# A nanobody against a tail fiber assembly protein

A site that mixes aromatic side chains, charged groups and stretches of backbone poses an awkward chemical problem: a binder has to cover the greasy parts while making up for the water it strips from the polar ones. Here that surface belongs to a tail fiber assembly protein from Enterobacterales, possibly just one domain of it, and the binder is a nanobody of 113 residues. Nobody has measured binding, so every structure and effect described comes from prediction.

Target sequence: MMTTTYFSATTLWFYDLAEKAKYEAGIGWPADAVEITADEIATFTGSPPEGYQLSHASDGKPAWGKIPPPTVAELTAAAATLKAARIQEAADILAPLQDAVDLEMATDDEKARFNEWRKYRVLLNRVDTSKAPDIIWPPVPAA

Starting nanobody: DVQLVESGGGLVQPGGSLRLSCAASESYFRPSQMAWYRQGPGEQRELVAVINQNGKSMYADSVKGRFTISRDNAKNMVYLLMSNLRPEDTAVYYCNRSSSDPWGQGTQVTVSS

The two are predicted to dock like this:
């Protein structure tokens, strides 16, 4: 039995009519629901074309819309998140190396990794994320 | 085979927080809509939160302001951050694309009263 599927331009969500009561009890059923065809479902629940995202046409049916480029504020926030994550990663790697050095148990390889990761963390802390997207990230240490 | 694995449940005090995870295989996960459901003792499974392929989310009234659904399409992961938990949130939590798809084992959340 074919299911009947609706789409809402407001929510950008596909609704199965058979589950209407479940939606009404929870997240709601949209006032602007439009019935769509099996071909439309297959197209718009699949992978969007490069640079596009789910949107709607003027008739309320699903359509591909261009993804807007990120704003400077969004790029800056993403860079700040990445910087914090990289600093934390470096701290996690450095902790056991620091223990080995402190206990005078570090191998020559461990000492070298310790120095390289400390240098990396110093350079990370100097990164100015307000320069996004024109940030030059320090290279991640190898072995 | 079903390629959904829910995790992150546990026992928590009222007012506490938990973060649930849903891992999906690449072949099962698609850039479509995903949802979290829950089933309390003796209750029907209910729709709690949904997130579409753009990252737009919607919530049942019972969890608005306390739960946050998010997705990481690169990792095929969906998350449910639950805060200010109440005893009535006690349930097995499931993620799924649609209630007509096979269900995973779910993850138990228990909020002590």
């Amino acid at each position: 039995m074919m299911t009947t599927t609706y789409f809402s331009a407001t929510t950008l969500w596909f609704y199965d009519l058979a589950e209407k009561a479940k939606y009404e009890a929870g997240i709601g059923w949209p006032a602007d629901a439009v019935e769509i065809t099996a071909d439309e479902i297959a197209t718009f629940t699949g992978s969007p074309p490069e640079g596009y995202q789910l949107s709607h046409a003027s008739d309320g049916k699903p359509a591909w819309g261009k993804i807007p480029p990120p704003t400077v504020a969004e790029l800056t926030a993403a860079a700040a998140t990445l910087k914090a994550a990289r600093i934390q990663e470096a701290a996690d790697i450095l902790a056991p190396l620091q223990d080995a050095v402190d206990l005078e148990m570090a191998t020559d390889d461990e000492k070298a990794r310790f120095n390289e990761w400390r240098k990396y963390r110093v350079l990370l802390n100097r990164v100015d994320t307000s320069k996004a997207p024109d940030i030059i990230w320090p290279p991640v240490p190898a072995a | 085979d079903v390629q959904l694995v829910e995790s992150g449940g546990g026992l928590v005090q009222p007012g506490g927080s938990l973060r649930l995870s849903c891992a999906a295989s690449e072949s099962y996960f698609r850039p479509s809509q995903m949802a979290w459901y829950r089933q309390g003792p003796g209750e029907q499974r209910e729709l709690v939160a949904v997130i579409n392929q753009n990252g737009k989310s919607m919530y049942a009234d019972s969890v608005k302001g306390r739960f946050t659904i998010s997705r990481d399409n690169a990792k095929n992961m969906v998350y449910l951050l639950m805060s200010n938990l109440r005893p009535e949130d006690t349930a097995v939590y499931y993620c799924n694309r649609s209630s007509s798809d096979p269900w995973g084992q779910g993850t138990q959340v228990t909020v002590s009263s």

Numbering runs sequentially along each chain, without an antibody scheme. At the outset, the nanobody's CDR2 lies against the target strands bearing W13 and L54, CDR1 meets target W13, F14 and T45, and CDR3 reaches target E19. Framework residues cover target Y23, G26 and I27. Each mutant is compared with its parent, the best design up to that point.

## CDR3 and CDR1

S99->P, in CDR3, is predicted to be tolerated. The serine's hydrogen bond to target E19 gives way to simple packing of the proline ring on the same residue. Elsewhere, binder P31 meets target P48 and binder A35 meets target W13, while binder Q53 loses its hydrogen bond to the backbone of target F44. These changes may roughly cancel, and the starting design remains the parent.

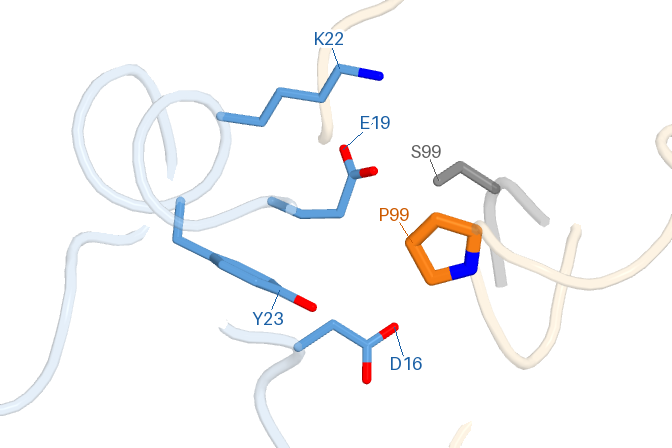
S99->P near target D16, E19, K22 and Y23, with the old side chain in gray, the new one in orange and target residues in blue. Here and below, any dashes link polar atoms that lie close in one sampled model; a bond that most other predictions lack is treated as absent in the text.

In CDR1, Q33->N is predicted to be severely damaging. The glutamine lies against target W13 and F14 and hydrogen-bonds to the F14 backbone, whereas the asparagine mutant cannot be placed reliably on the target. The amide is kept and only a methylene is removed, which suggests that reach matters here. Q33 stays.

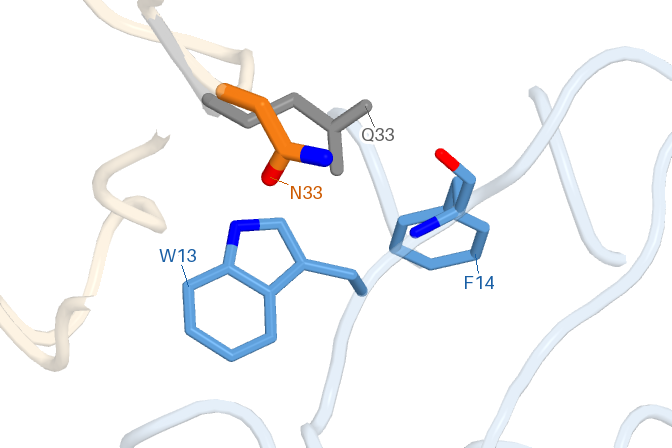
Q33->N beside target W13 and F14.

R30->A, also in CDR1, is predicted to be advantageous. The arginine only grazes target T45, and the alanine makes no lasting contact, but the neighbouring binder residue P31 now settles against target G46 and P48. Removing a long, charged side chain that contributes little may let the loop sit more comfortably. This mutant becomes the parent.

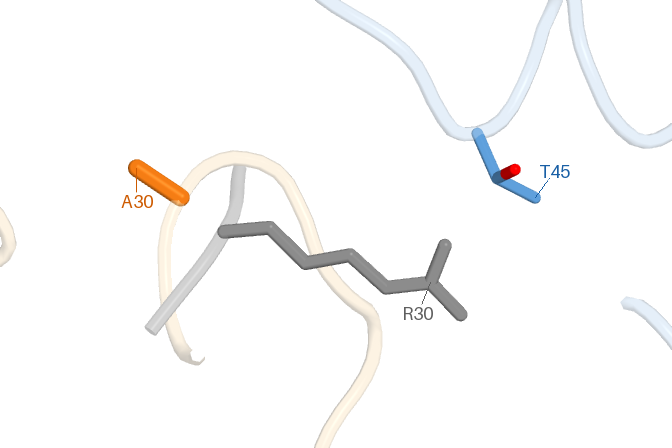
R30->A with target T45.

## CDR2 and the loops around it

The prediction for I51->F, in CDR2, is advantageous. Both side chains merely brush target W13, so the local contact does not explain the gain. The differences lie farther off: binder A35 meets target W13, framework residues Y37 and R45 close on target K22, and binder P31 lets go of target G46, S47 and P48. The larger ring may shift how the nanobody sits, bringing its framework toward the target. F51 is carried forward with A30.

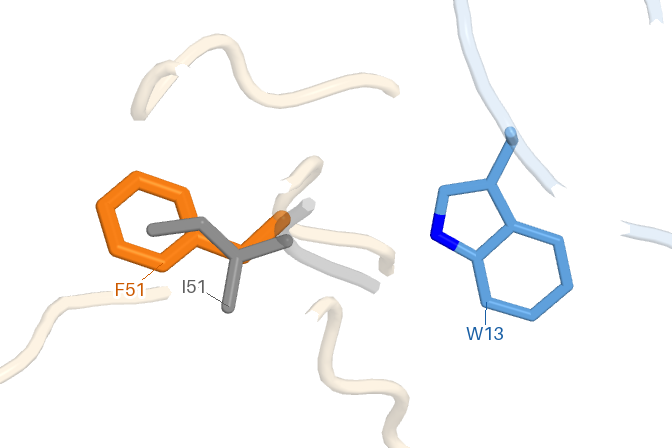
I51->F next to target W13.

Back in CDR1, A30->N is predicted to be strongly damaging. The alanine has no persistent partner on the target, yet with asparagine no credible complex emerges. The contacts offer no explanation, and bulk alone will not do, since the starting design docks with a larger arginine here. An effect on loop conformation is possible. The parent keeps A30.

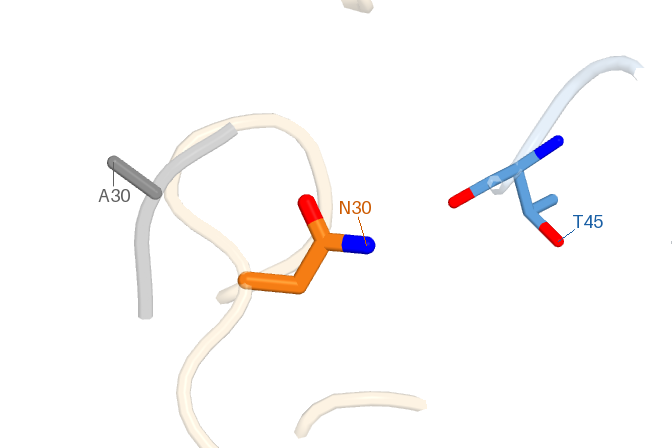
A30->N near target T45, with the mutant superimposed on the parent's pose.

S98->R, in CDR3, is predicted to be damaging. Where the serine has no regular contact, the arginine forms a hydrogen bond to target T5 and a salt bridge with target D16, and binder A60 picks up target I27. However, framework L47 comes off target W13 and framework W103 comes off target K22. Exposed polar pairs compete with water and may be poor compensation for that lost packing. The mutation is dropped.

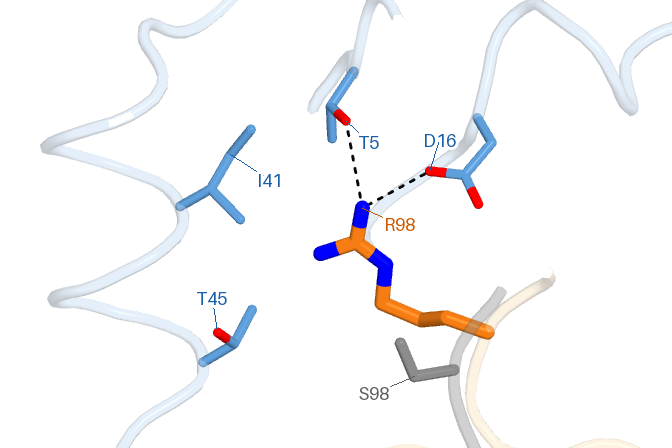
S98->R among target T5, D16, I41 and T45, with the parent superimposed on the mutant's pose.

For N54->M, in CDR2, the predicted effect is severely damaging. The asparagine rests on target Q53 and hydrogen-bonds to the backbone of target L54. With methionine, the nanobody has no well-defined position. A thioether is a poor substitute for an amide, so the likely cost is a target backbone group left without its partner. N54 is retained.

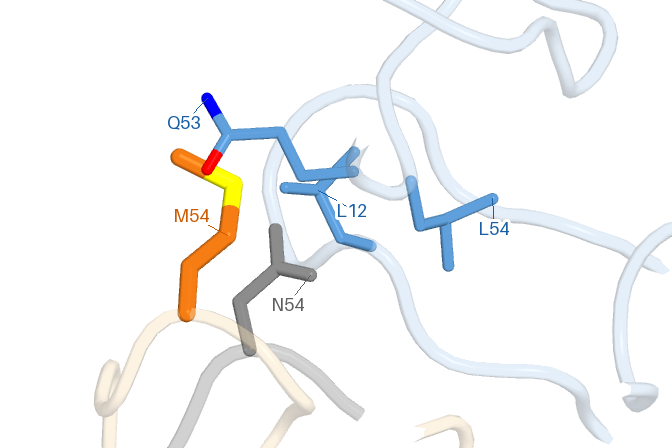
N54->M beside target L12, Q53 and L54.

S99->D puts an acid in CDR3 and is predicted to be highly damaging. In the current parent, the serine sits against target D16 and hydrogen-bonds to it through both side chain and backbone. The aspartate instead lies against target E19, carboxylate close to carboxylate. Binder P31 regains target P48, but binder L47 and W103 lose target W13 and K22, respectively. Since neutral proline is tolerated here in the starting design, charge repulsion is a likelier cause than loss of the hydroxyl. The serine stays.

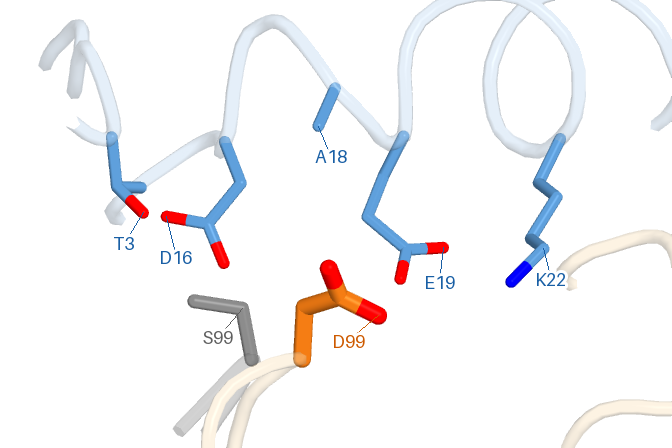
S99->D with target T3, D16, A18, E19 and K22.

## The polar stretch of CDR2

The binder mutation Q53->P is predicted to be strongly damaging. Proline keeps the glutamine's contact with target L54 but lacks its hydrogen bond to the target F44 backbone. Binder P31 gains target P48, while binder Y37 leaves target K22, binder L47 leaves target W13, and the backbone of binder S99 releases target D16. The F44 bond also disappears in the tolerated S99->P mutant, so its loss is probably only part of the story, and proline may also distort the loop. The parent is unchanged.

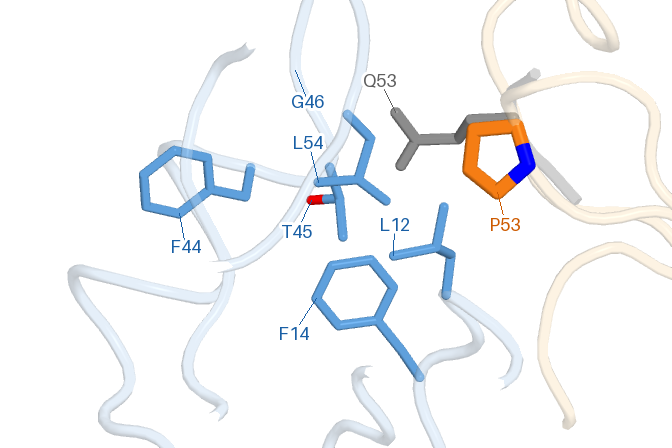
Binder Q53->P among target L12, F14, F44, T45, G46 and L54.

One residue along, N54->H is predicted to be very damaging. The parent's contact with target Q53 and its hydrogen bond to the target L54 backbone give way to an uncertain placement of the whole nanobody. Histidine can donate and accept hydrogen bonds, but its ring is larger and presents them differently. Taken with the methionine result, this suggests that the position needs asparagine's shape as well as its polarity, and N54 remains.

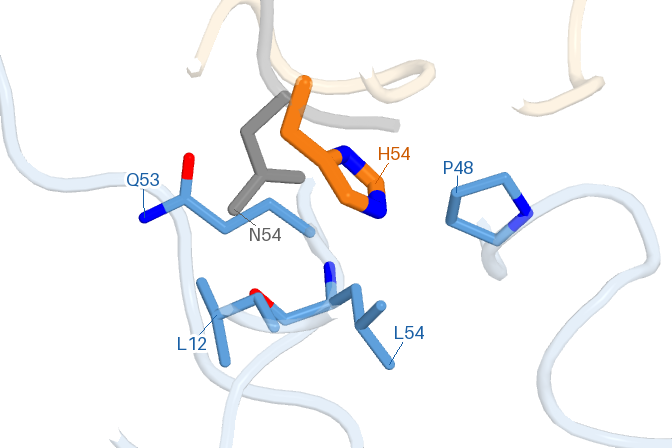
N54->H near target L12, P48, Q53 and L54.

Shortening the binder's glutamine with Q53->N is predicted to be severely damaging. Glutamine spans the distance to the target F44 backbone while leaning on target L54, but the asparagine mutant yields no dependable complex. Neither proline nor asparagine can put an amide that far out, so a long, flexible polar side chain seems to suit this spot. The glutamine is kept.

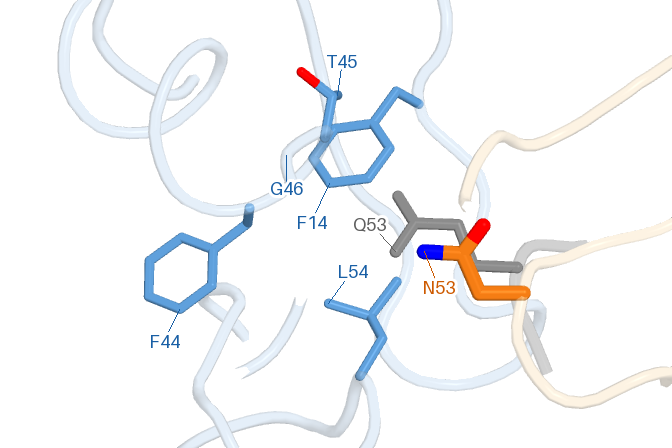
Binder Q53->N with target F14, F44, T45, G46 and L54.

N52->M, in the same loop, is predicted to be heavily damaging. In the parent, the asparagine hydrogen-bonds to the backbone of target T11 and nestles against target L12. The mutant finds no convincing position, plausibly because a longer, nonpolar side chain now faces a backbone group that needs a polar partner. It is set aside.

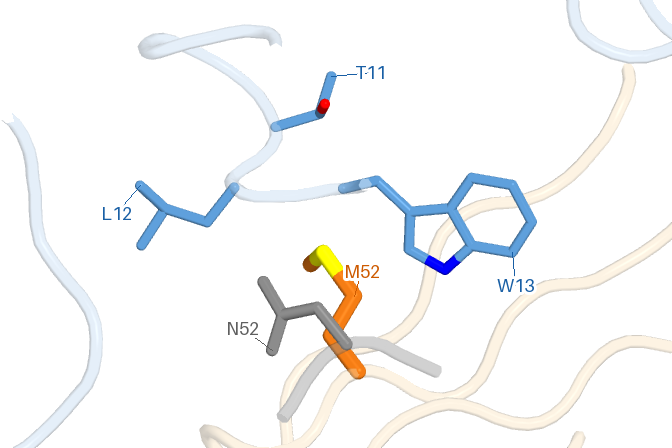
N52->M beside target T11, L12 and W13, with the mutant overlaid on the parent's pose.

With N52->I, the prediction is strongly damaging. Again no trustworthy arrangement replaces the asparagine's contacts with target T11 and L12. Isoleucine is branched and compact where methionine is long and flexible, so their shared result points to the missing amide more than to a particular shape. N52 stays in the parent.

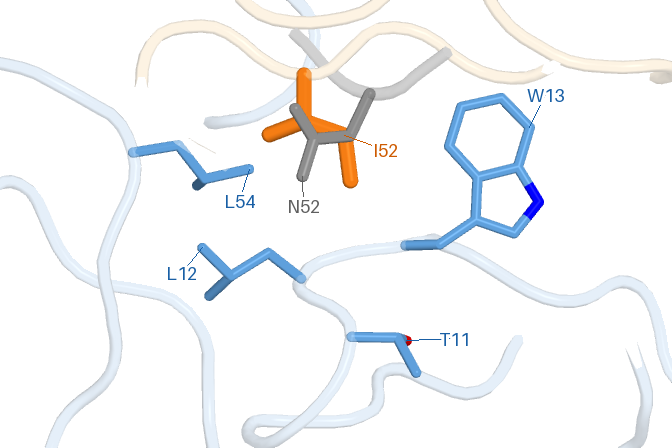
N52->I near target T11, L12, W13 and L54.

## Around target W13

A35->S, at the end of CDR1, is predicted to be tolerated. Serine touches target W13 just as alanine does, although the backbone hydrogen bond from binder S99 to target D16 is lost. There appears to be room for a hydroxyl beside the indole ring but no benefit from it, so the parent keeps alanine.

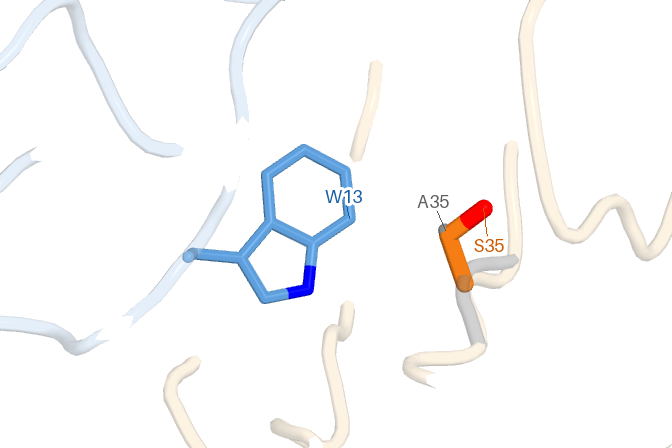
A35->S against target W13.

Nearby in CDR1, Q33->I is predicted to be severely damaging. The glutamine's fit along target W13 and F14 is replaced by a complex too uncertain to interpret. Isoleucine could in principle pack against aromatic rings, but its side chain cannot hydrogen-bond to the target F14 backbone. Together with the asparagine mutant, this implies that both length and amide are needed. Q33 is retained.

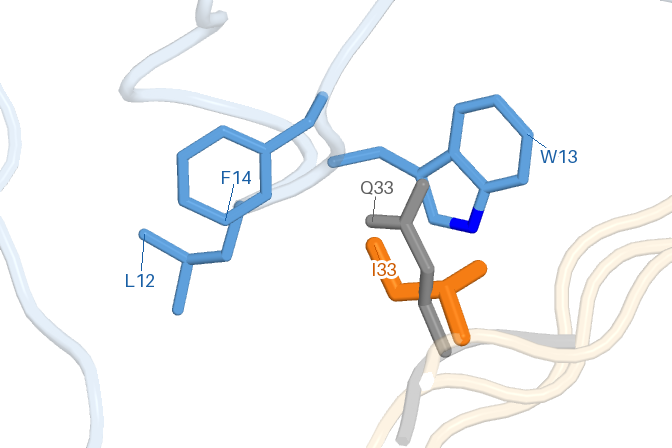
Q33->I with target L12, W13 and F14, the mutant placed on the parent's pose.

V50->L, at the start of CDR2, is predicted to be advantageous. Valine and leucine both lie against target W13 and I27, so the partners do not change. Leucine's extra carbon and longer reach probably fill the space between these hydrophobic side chains more snugly. L50 joins A30 and F51 in the new parent.

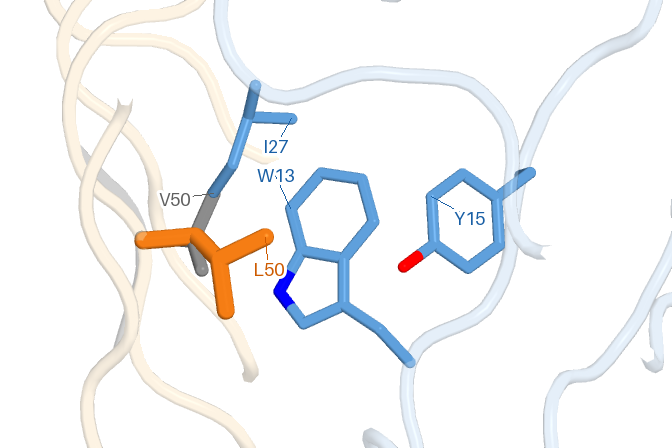
V50->L among target W13, Y15 and I27.

## CDR3 and target D16

On the parent carrying L50, S98->R is predicted to be tolerated. The serine just skims target D16, while the arginine again forms a salt bridge with it and a hydrogen bond to target T5. This time no framework contacts are lost, which may be why the same mutation is no longer harmful. Even so, the new polar contacts bring no clear gain, and serine is kept.

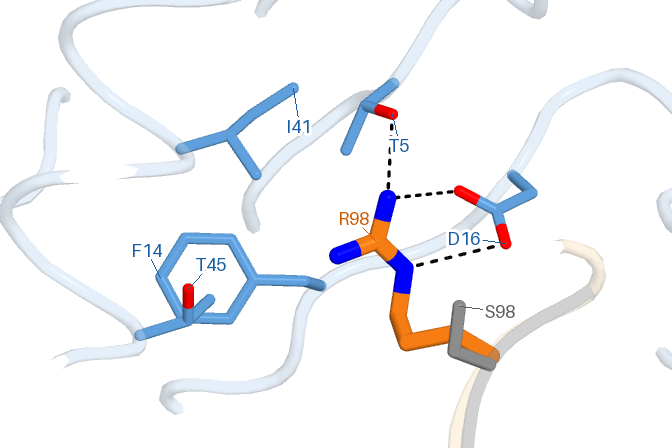
S98->R near target T5, F14, D16, I41 and T45.

The opposite charge, S98->D, is predicted to be highly damaging. In place of the serine's glancing contact with target D16, there is no reliable docking at all. Repulsion from that aspartate is the natural inference, and it fits the milder effects of arginine here. The parent stands.

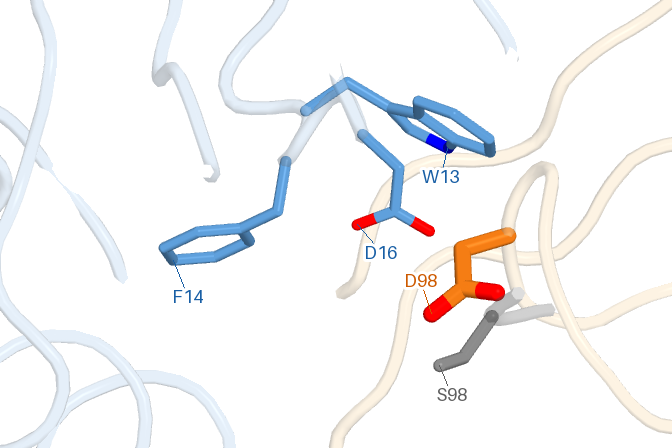
S98->D beside target W13, F14 and D16, with the mutant overlaid on the parent's pose.

## The interface as a whole

The best design is R30->A/V50->L/I51->F. It is predicted to be far better than the starting nanobody, and its interface is modelled with confidence.

Final nanobody: DVQLVESGGGLVQPGGSLRLSCAASESYFAPSQMAWYRQGPGEQRELVALFNQNGKSMYADSVKGRFTISRDNAKNMVYLLMSNLRPEDTAVYYCNRSSSDPWGQGTQVTVSS

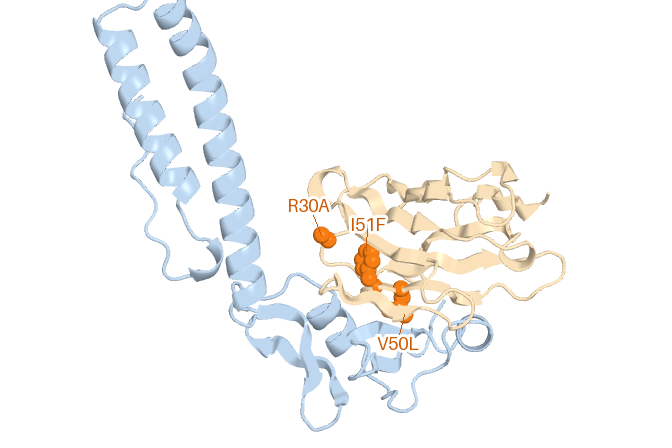
The final complex, with the target in pale blue, the binder in pale orange and the side chains of R30->A/V50->L/I51->F as orange spheres.

The predictions favor hydrophobic cover over target W13 and I27. Binder L47 and L50 touch both, with leucine preferred to valine at 50, and a small residue at binder position 35, alanine or serine, sits beside the indole. Phenylalanine is preferred to isoleucine at binder position 51, probably for indirect reasons, since its final contact with target W13 is a hydrogen bond from its own backbone. The framework contributes too, although it is not varied here. Its Y37, R45 and W103 surround target K22, its Q44 and E46 meet target A25, and its L47 backbone pairs with the backbone of target K22 and I27.

Around that patch, the predictions favor amides of the right length facing the target's backbone: binder Q33 to target F14, binder N52 to target T11, binder Q53 to target F44 and binder N54 to target L54. Every replacement tried at these positions is predicted to be very damaging, even glutamine to asparagine.

At the margins, they favor alanine over arginine or asparagine at binder position 30, and serine serves well at 98 and 99. Acids at those CDR3 positions, close to target D16 and E19, are best avoided, and adding a salt bridge from position 98 brings no predicted advantage.